# Nanobody edits against a Tenacibaculum DUF1493 family protein

Target, a DUF1493 family protein from Tenacibaculum: METITNIEFIKFIESFSGNYNFVFTRSTLLENDLGITGDDGCDFIKEYAIVFSVDISEFLPSKYFYPEPSLWRSFRNIKIQPLTLGDLENGIIQGYLK

Starting nanobody binder, numbered sequentially along the chain: DVQLVESGGGLVHPGGSLRLSCAASGRTFSIKGMGWFRQAPGKDREFVAAIYWEIGKTYYADSVQGRFTISRDNDKNSVYLQMNSLKPEDTAVYYCAAARKISGLREPGKYNYWGRGTQVTVSS

The two are predicted to dock like this:
């Protein structure tokens, strides 16, 4: 169980979304645990890339964040992939996120 | 509920330096980012520099990278722009701005509070 220890990354998350009552881990989910999704998810990744100098040129937001929520949410589930804080921490270490 | 006051503008020769200051007052605990923008006559307001308040990271427009430095003084609720190696192209009114969210600090439309601006003129 790997706790997030990058203080700058923790402060970034809290500056974006506010404070949480739990400790962040590498398994913490951006959408399901932190509530960061949709347009907020796209904005989060853009700021993350700037703050941490991460190349996101190959990152596909539609793979990880639901499209505009209104009408299409009442139909079939759209499958998206989970995005964890561990994935983002790896992106900081590697310098890119896909 | 947040007031921003810029100072430090003026006239300098090319290659000179100026230091702009921006003092914030009012409900400053809500500020998550601050930035500097500039507007030359007949042009759109353009991004110069930003600071992510809580984390202290800075970001610069390509045109000023390496010449300008944004910094903060948390105790005085102030942000500064040190401008070195000034060029005639840097001539503009410089505006301090503050945002309640760190989303889009390079975009003027994302800032909630603005100063009145201070003139910087770089001329022989």

All structures and binding effects described here are computed, not measured.

## Valine in place of Ile102, threonine in place of Ser103

This candidate is predicted to reduce binding relative to the starting design, which remains the parent. In the binder's CDR3 loop, Ile102 rests against target Phe12, Ser15 and Phe16, while Ser103 touches Phe16 and hydrogen-bonds to Asp43. The candidate has no reliable pose, so neither edit can be singled out.

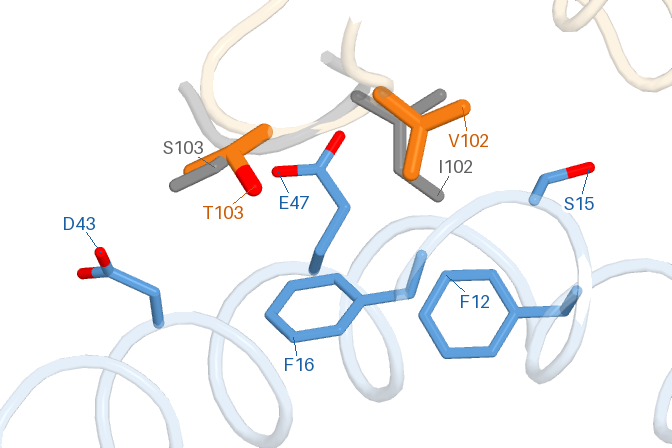
Val102 and Thr103 near target Phe12, Phe16 and Asp43, with old side chains gray, new ones orange and target residues blue. Each close-up shows one of several predicted models, with close polar atoms joined by dashes; the description keeps to bonds found in a majority of the models.

## Arginine in place of Lys101

The binding outlook for Arg101 is likely positive, and this candidate becomes the parent. Lys101, in CDR3, has no stable contact, whereas arginine reaches target Ser17. Binder Lys32 also meets target Ser15, and binder Ile102 gains a backbone-to-backbone hydrogen bond with that serine. Arginine's longer reach may help seat the loop.

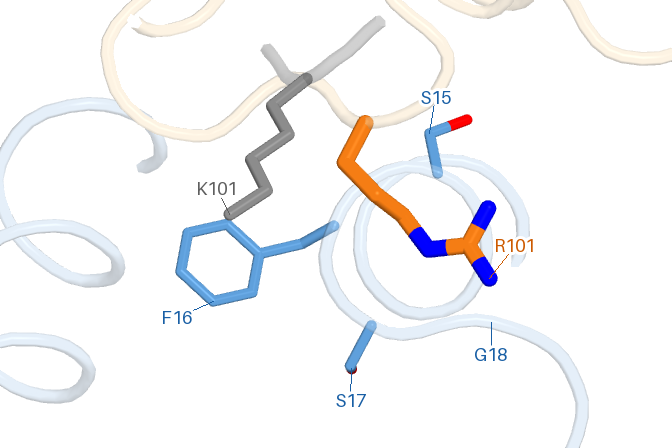
Arg101 near target Ser15, Phe16 and Ser17.

## Arginine in place of Tyr52

Arg52 likely makes a far poorer binder than the parent and is dropped. In CDR2, Tyr52 hydrogen-bonds to target Glu47 and lies against Ile50 and Val51. The candidate cannot be placed reliably. Arginine could pair with glutamate, but probably suits the nonpolar neighbors less well than a ring does.

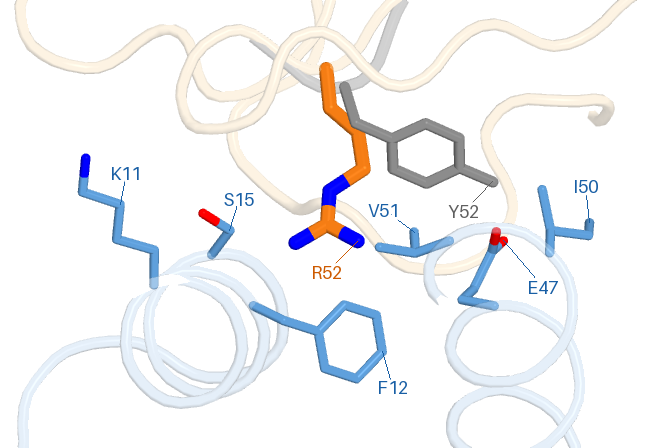
Arg52, overlaid on the parent's pose, near target Glu47, Ile50 and Val51.

## Glycine in place of Ser103, alanine in place of Pro108

Once both edits are made, the predicted interaction is severely undermined, and the parent stands. Glycine removes the side chain that meets target Phe16 and Asp43, while binder Pro108 has no lasting contact to lose. Both edits could loosen CDR3, but no dependable pose is available to check this.

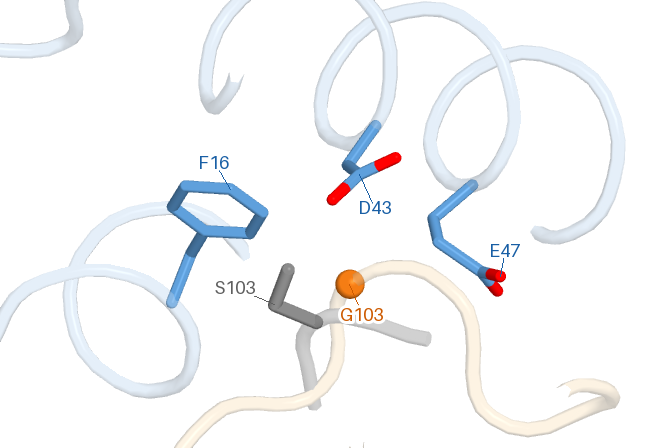
Gly103 near target Phe16, Asp43 and Glu47.

## Proline in place of Ile55

What Pro55 does to predicted binding is reduce it sharply, so isoleucine stays. Ile55, in CDR2, covers target Phe12 and Val51. The candidate's pose is uncertain, but proline plausibly offers this hydrophobic patch less surface and constrains the loop backbone.

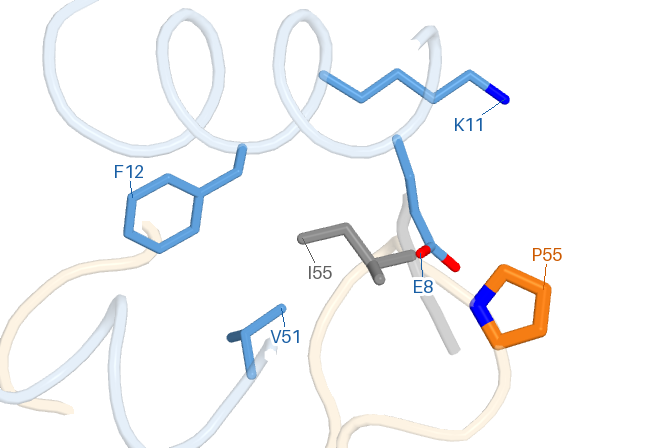
Pro55, overlaid on the parent's pose, near target Phe12 and Val51.

## Serine in place of both Arg101 and Ile102

The binding outlook for the paired serines is likely very negative, and neither is kept. No convincing pose emerges. Small polar side chains probably cannot reproduce Arg101's reach to target Ser17 or Ile102's coverage of target Phe12 and Phe16.

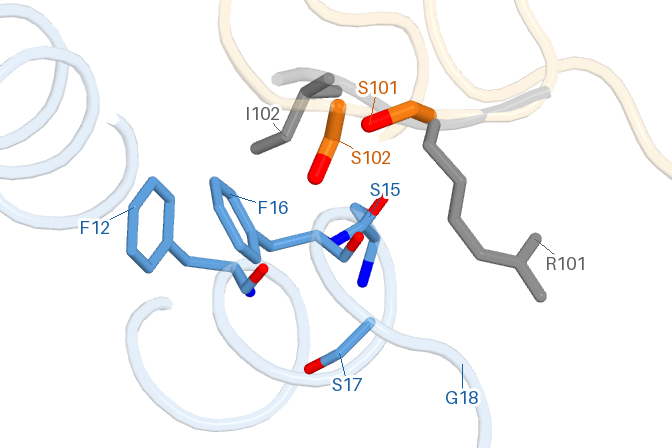
Ser101 and Ser102, overlaid on the parent's pose, near target Phe12, Phe16 and Ser17.

## Tyrosine in place of Glu54, asparagine in place of Arg101

These edits likely give a much poorer binder and are discarded. In the parent, CDR2's Glu54 rests against the oppositely charged target Lys11, and Arg101 against target Ser17. Each edit removes a charge, but without a reliable pose the cause stays open.

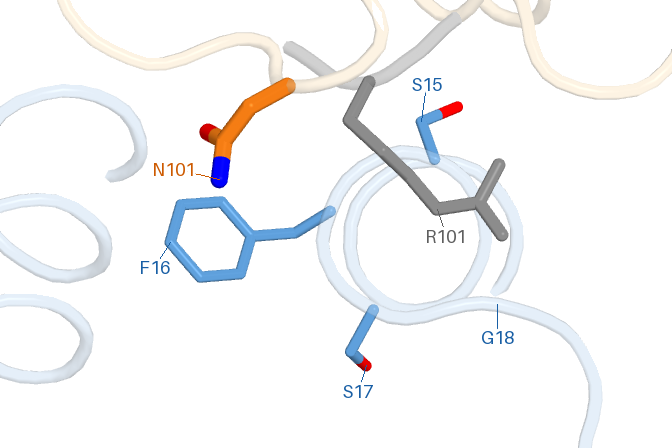
Asn101 near target Ser15, Phe16 and Ser17.

## Tyrosine in place of Arg101, alanine in place of Ile102

With both edits made, the modelled interaction is greatly weakened, and the parent is retained. The pose is again uncertain. Alanine removes most of the side chain facing target Phe12 and Phe16, and a neighboring tyrosine evidently does not compensate.

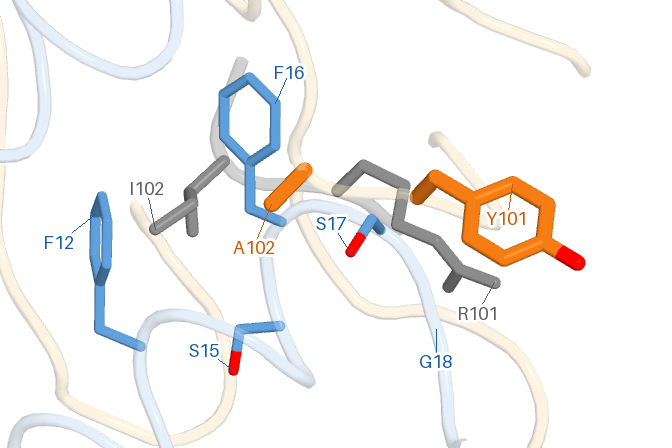
Tyr101 and Ala102 near target Phe12, Phe16 and Ser17.

## Serine in place of Phe29, asparagine in place of Tyr59

This candidate is predicted to improve binding and becomes the parent. Position 29, in CDR1, has no steady contact before or after, and CDR2's Asn59 touches target Ile50 as tyrosine does.

The contact changes lie elsewhere. Binder Arg101 leaves target Ser17 for a salt bridge with Asp40 and a hydrogen bond to the Phe16 backbone, and binder Ile55 reaches target Lys11. Binder Lys57 and Ser103 lose their links to target Val51 and Asp43, respectively. The new arginine bonds may explain the gain, but neither edit can be credited alone.

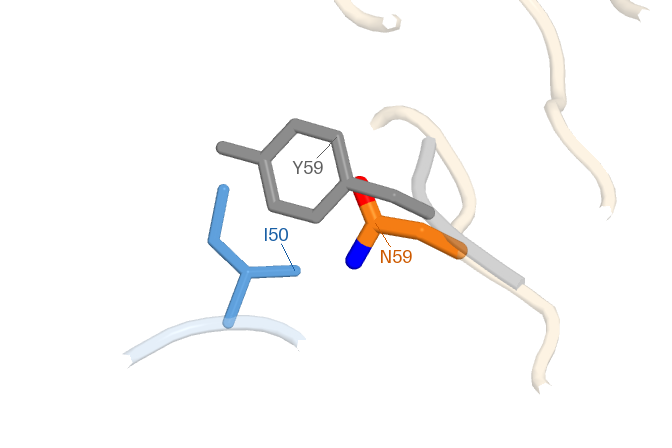
Asn59 near target Ile50.

## Tyrosine in place of Asn59, lysine in place of Arg101

The binding outlook for these reversions is likely negative, so the parent stands. Tyr59 still meets target Ile50, and binder Lys57 and Ser103 recover their earlier contacts. Lys101, however, only grazes target Ser15 and Phe16, losing the Asp40 salt bridge and the backbone hydrogen bond. Positive charge alone appears insufficient here.

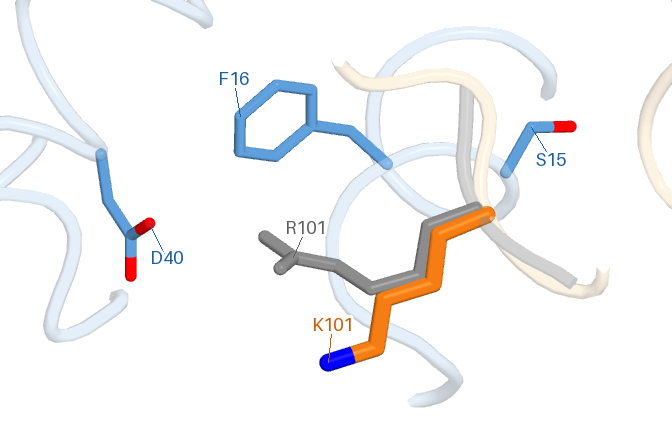
Lys101 near target Ser15, Phe16 and Asp40.

## Histidine in place of Lys110

His110 likely makes a far poorer binder and is not kept. CDR3's Lys110 forms a salt bridge with target Asp43, which the shorter, mostly neutral histidine scarcely reaches. Binder Arg101 also trades its bonds to target Asp40 and Phe16 for packing on Phe16 and Ser17. The lost charge pairing probably drives the decline.

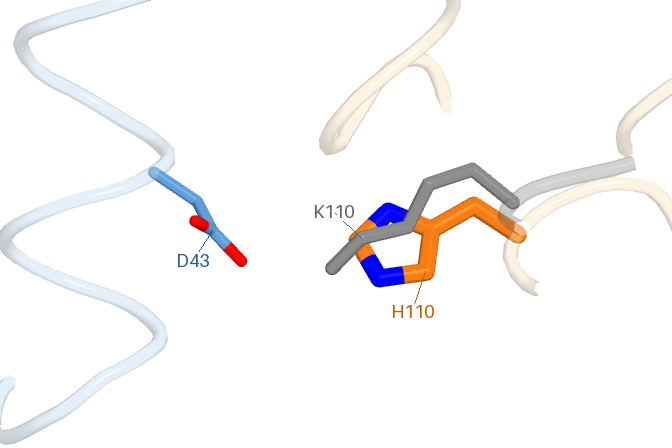
His110 near target Asp43.

## Glycine in place of Ser103

Once Gly103 is introduced alone, the predicted interaction is undermined, and serine stays. Ser103 sits against target Phe16, whereas glycine only brushes Phe16 and Glu47. Binder Lys57 regains target Val51, but a side chain at 103 seems to matter more.

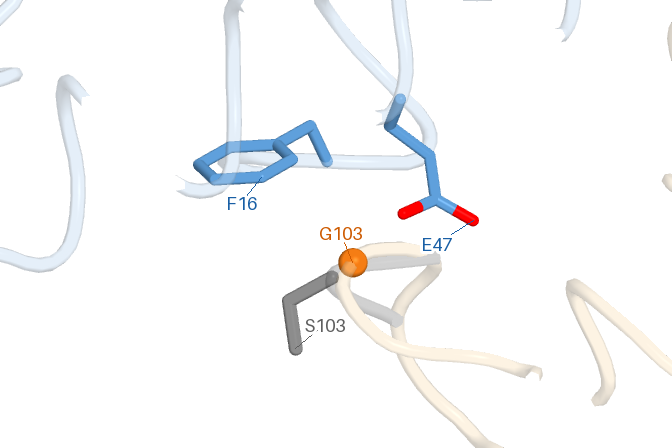
Gly103 near target Phe16 and Glu47.

## Tryptophan in place of Tyr52, lysine in place of Arg101

What this pair does to computed binding is reduce it greatly, and it is dropped. Trp52 keeps the hydrogen bond to target Glu47 and the contact with Val51, and adds Ile50. Lys101 has no stable contact, and binder Lys32 and Ile102 lose their packing and backbone bond, respectively, with target Ser15. This points toward the lysine, though tryptophan is not tested alone.

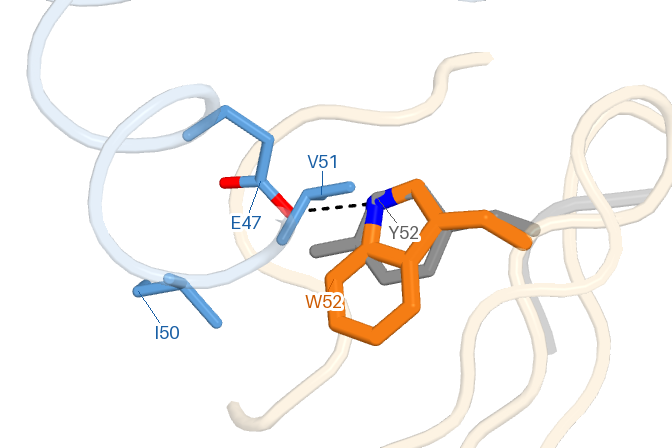
Trp52 near target Glu47, Ile50 and Val51.

## Asparagine in place of Lys57, histidine in place of Lys110

The binding outlook for this pair is likely strongly negative, leaving the parent unchanged. In CDR2, Asn57 settles against target Val51, which lysine only skims. His110 again forfeits the salt bridge to target Asp43, and binder Arg101 loses its bond to the target Phe16 backbone. His110 alone fares badly, so Asn57 need not be responsible.

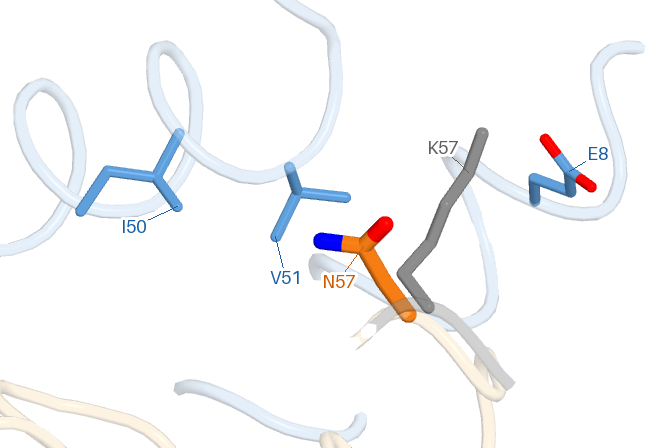
Asn57 near target Glu8, Ile50 and Val51.

## Methionine in place of Arg101, isoleucine in place of Leu105

This candidate is likely a much poorer binder and is set aside. In CDR3, Ile105 preserves leucine's backbone hydrogen bond to target Glu47 and adds packing there. Met101 touches target Ser17 but cannot make arginine's bonds to Asp40 and Phe16, and binder Lys110 loses its salt bridge to target Asp43. Nonpolar contact seems a poor exchange for these charge pairs.

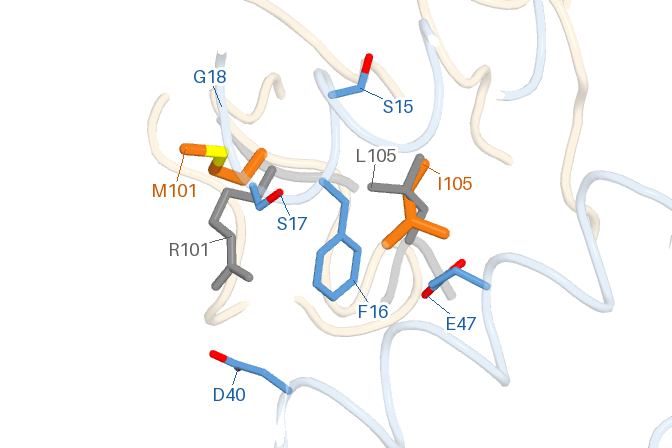
Met101 and Ile105 near target Ser17, Asp40 and Glu47.

## Aspartate in place of Glu54, arginine in place of Ser103

Once both edits are made, the predicted interaction is strengthened, and the candidate becomes the parent. Asp54, like glutamate, makes only marginal contact with target Lys11 and Ser15. Arg103 keeps serine's packing on target Phe16 and takes over the Asp40 salt bridge and Phe16 backbone bond from binder Arg101, which now lies against Phe16 and Ser17.

Binder Tyr52 gains target Ile50, while binder Gly104 loses its backbone bond to target Glu47. The contacts suggest Arg103 as the main contributor, although it is not isolated.

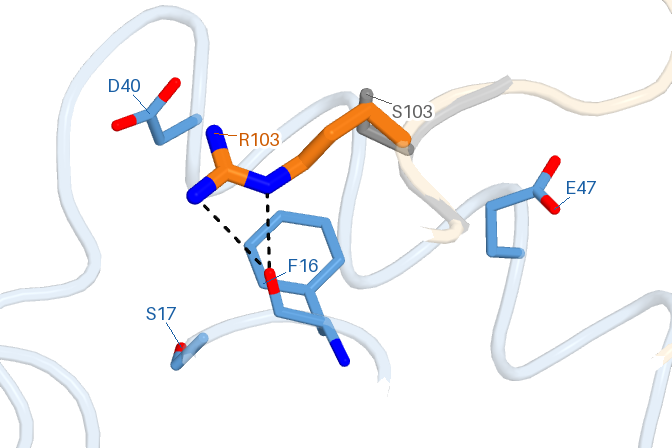
Arg103 near target Phe16, Ser17 and Asp40.

## Proline in place of Arg101, threonine in place of Ile102

This candidate is expected to reduce binding sharply and is discarded. Pro101 gives up arginine's packing on target Phe16 and Ser17. Thr102 retains the backbone bond to target Ser15 but no longer covers Phe12 and Phe16. A new salt bridge from binder Lys57 to target Glu8 apparently cannot offset the lost packing.

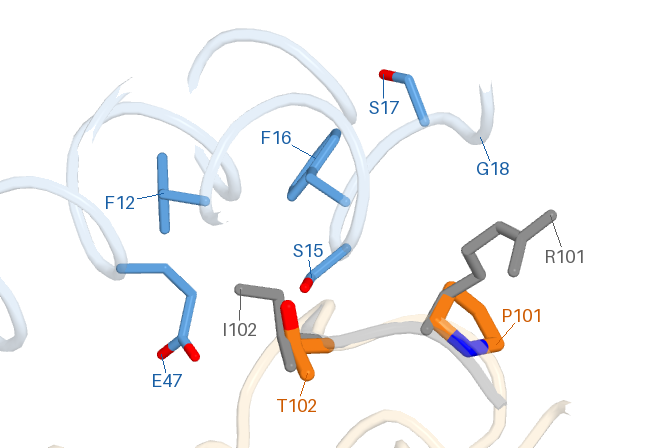
Pro101 and Thr102 near target Phe12, Ser15, Phe16 and Ser17.

## Asparagine in place of Asp54, valine in place of Arg101

The binding outlook for these edits is likely very negative, and the parent stands. Asn54 remains peripheral, while Val101 seems too short to reproduce arginine's packing on target Phe16 and Ser17. The candidate falls behind even though a like-charge approach between binder Glu107 and target Asp43 disappears.

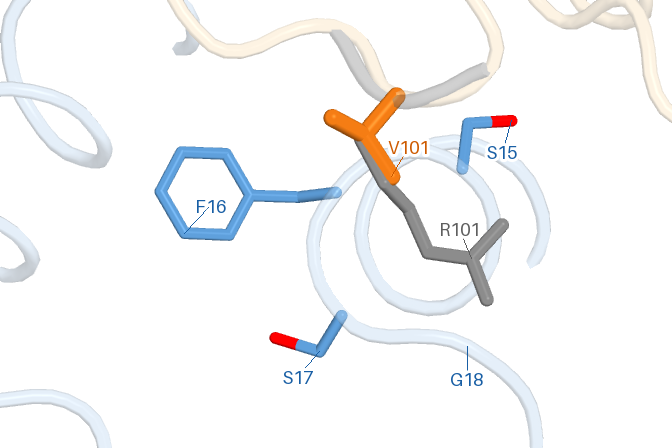
Val101 near target Ser15, Phe16 and Ser17.

## Glutamate in place of Gly104

Glu104 likely makes a far poorer binder and is not adopted. Gly104, in CDR3, is only just in contact with target Glu47. Glutamate gains a backbone hydrogen bond there but brings negative charge close to target Asp43. Binder Glu107 no longer crowds Asp43, yet binder Lys110 loses its salt bridge to it. Repulsion and the lost pairing plausibly explain the result.

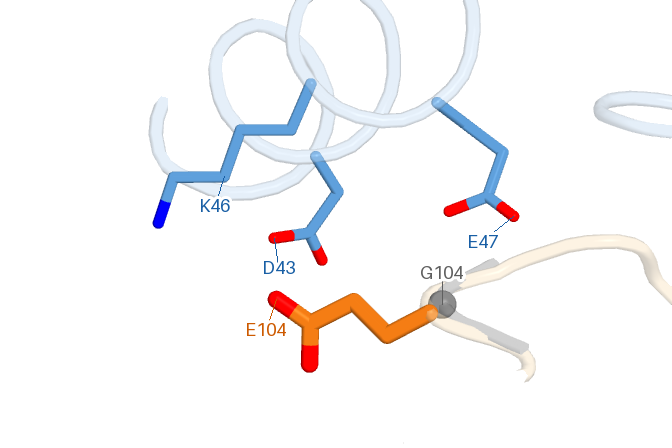
Glu104 near target Asp43, Lys46 and Glu47.

## The final design and what the target favors

The best design carries Ser29, Asp54, Asn59, Arg101 and Arg103. It is predicted to bind far better than the start, with a confidently modelled interface.

Final sequence: DVQLVESGGGLVHPGGSLRLSCAASGRTSSIKGMGWFRQAPGKDREFVAAIYWDIGKTNYADSVQGRFTISRDNDKNSVYLQMNSLKPEDTAVYYCAAARRIRGLREPGKYNYWGRGTQVTVSS

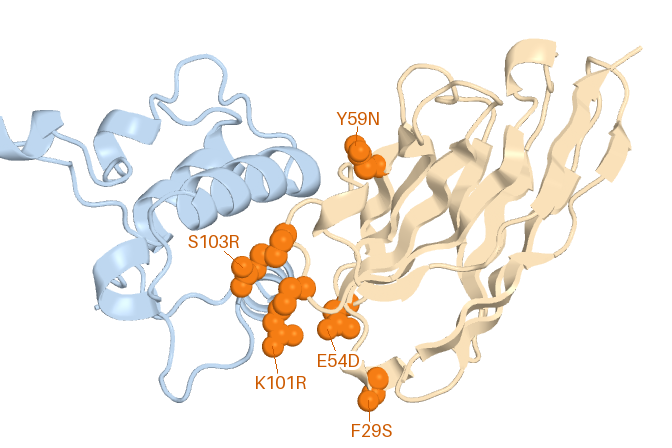
The final complex, with the target pale blue, the binder pale orange and side chains that differ from the start as orange spheres.

The predictions favor hydrophobic coverage of the target's helical surface. Binder Ile55 covers target Phe12 and Val51, and binder Ile102 covers target Phe12 and Phe16 while bonding to the Ser15 backbone. At binder position 52, a hydrogen-bonding aromatic such as tyrosine suits target Glu47, Ile50 and Val51.

They also favor long, positively charged side chains in CDR3: Arg103 for target Asp40 and the Phe16 backbone, Lys110 for target Asp43, and Arg101 along target Phe16 and Ser17.

The predictions disfavor binder edits that put arginine at 52, proline at 55, glycine at 103, glutamate at 104 or histidine at 110. Every candidate that replaces Arg101 or shrinks Ile102 also falls behind, although each of those carries a second edit.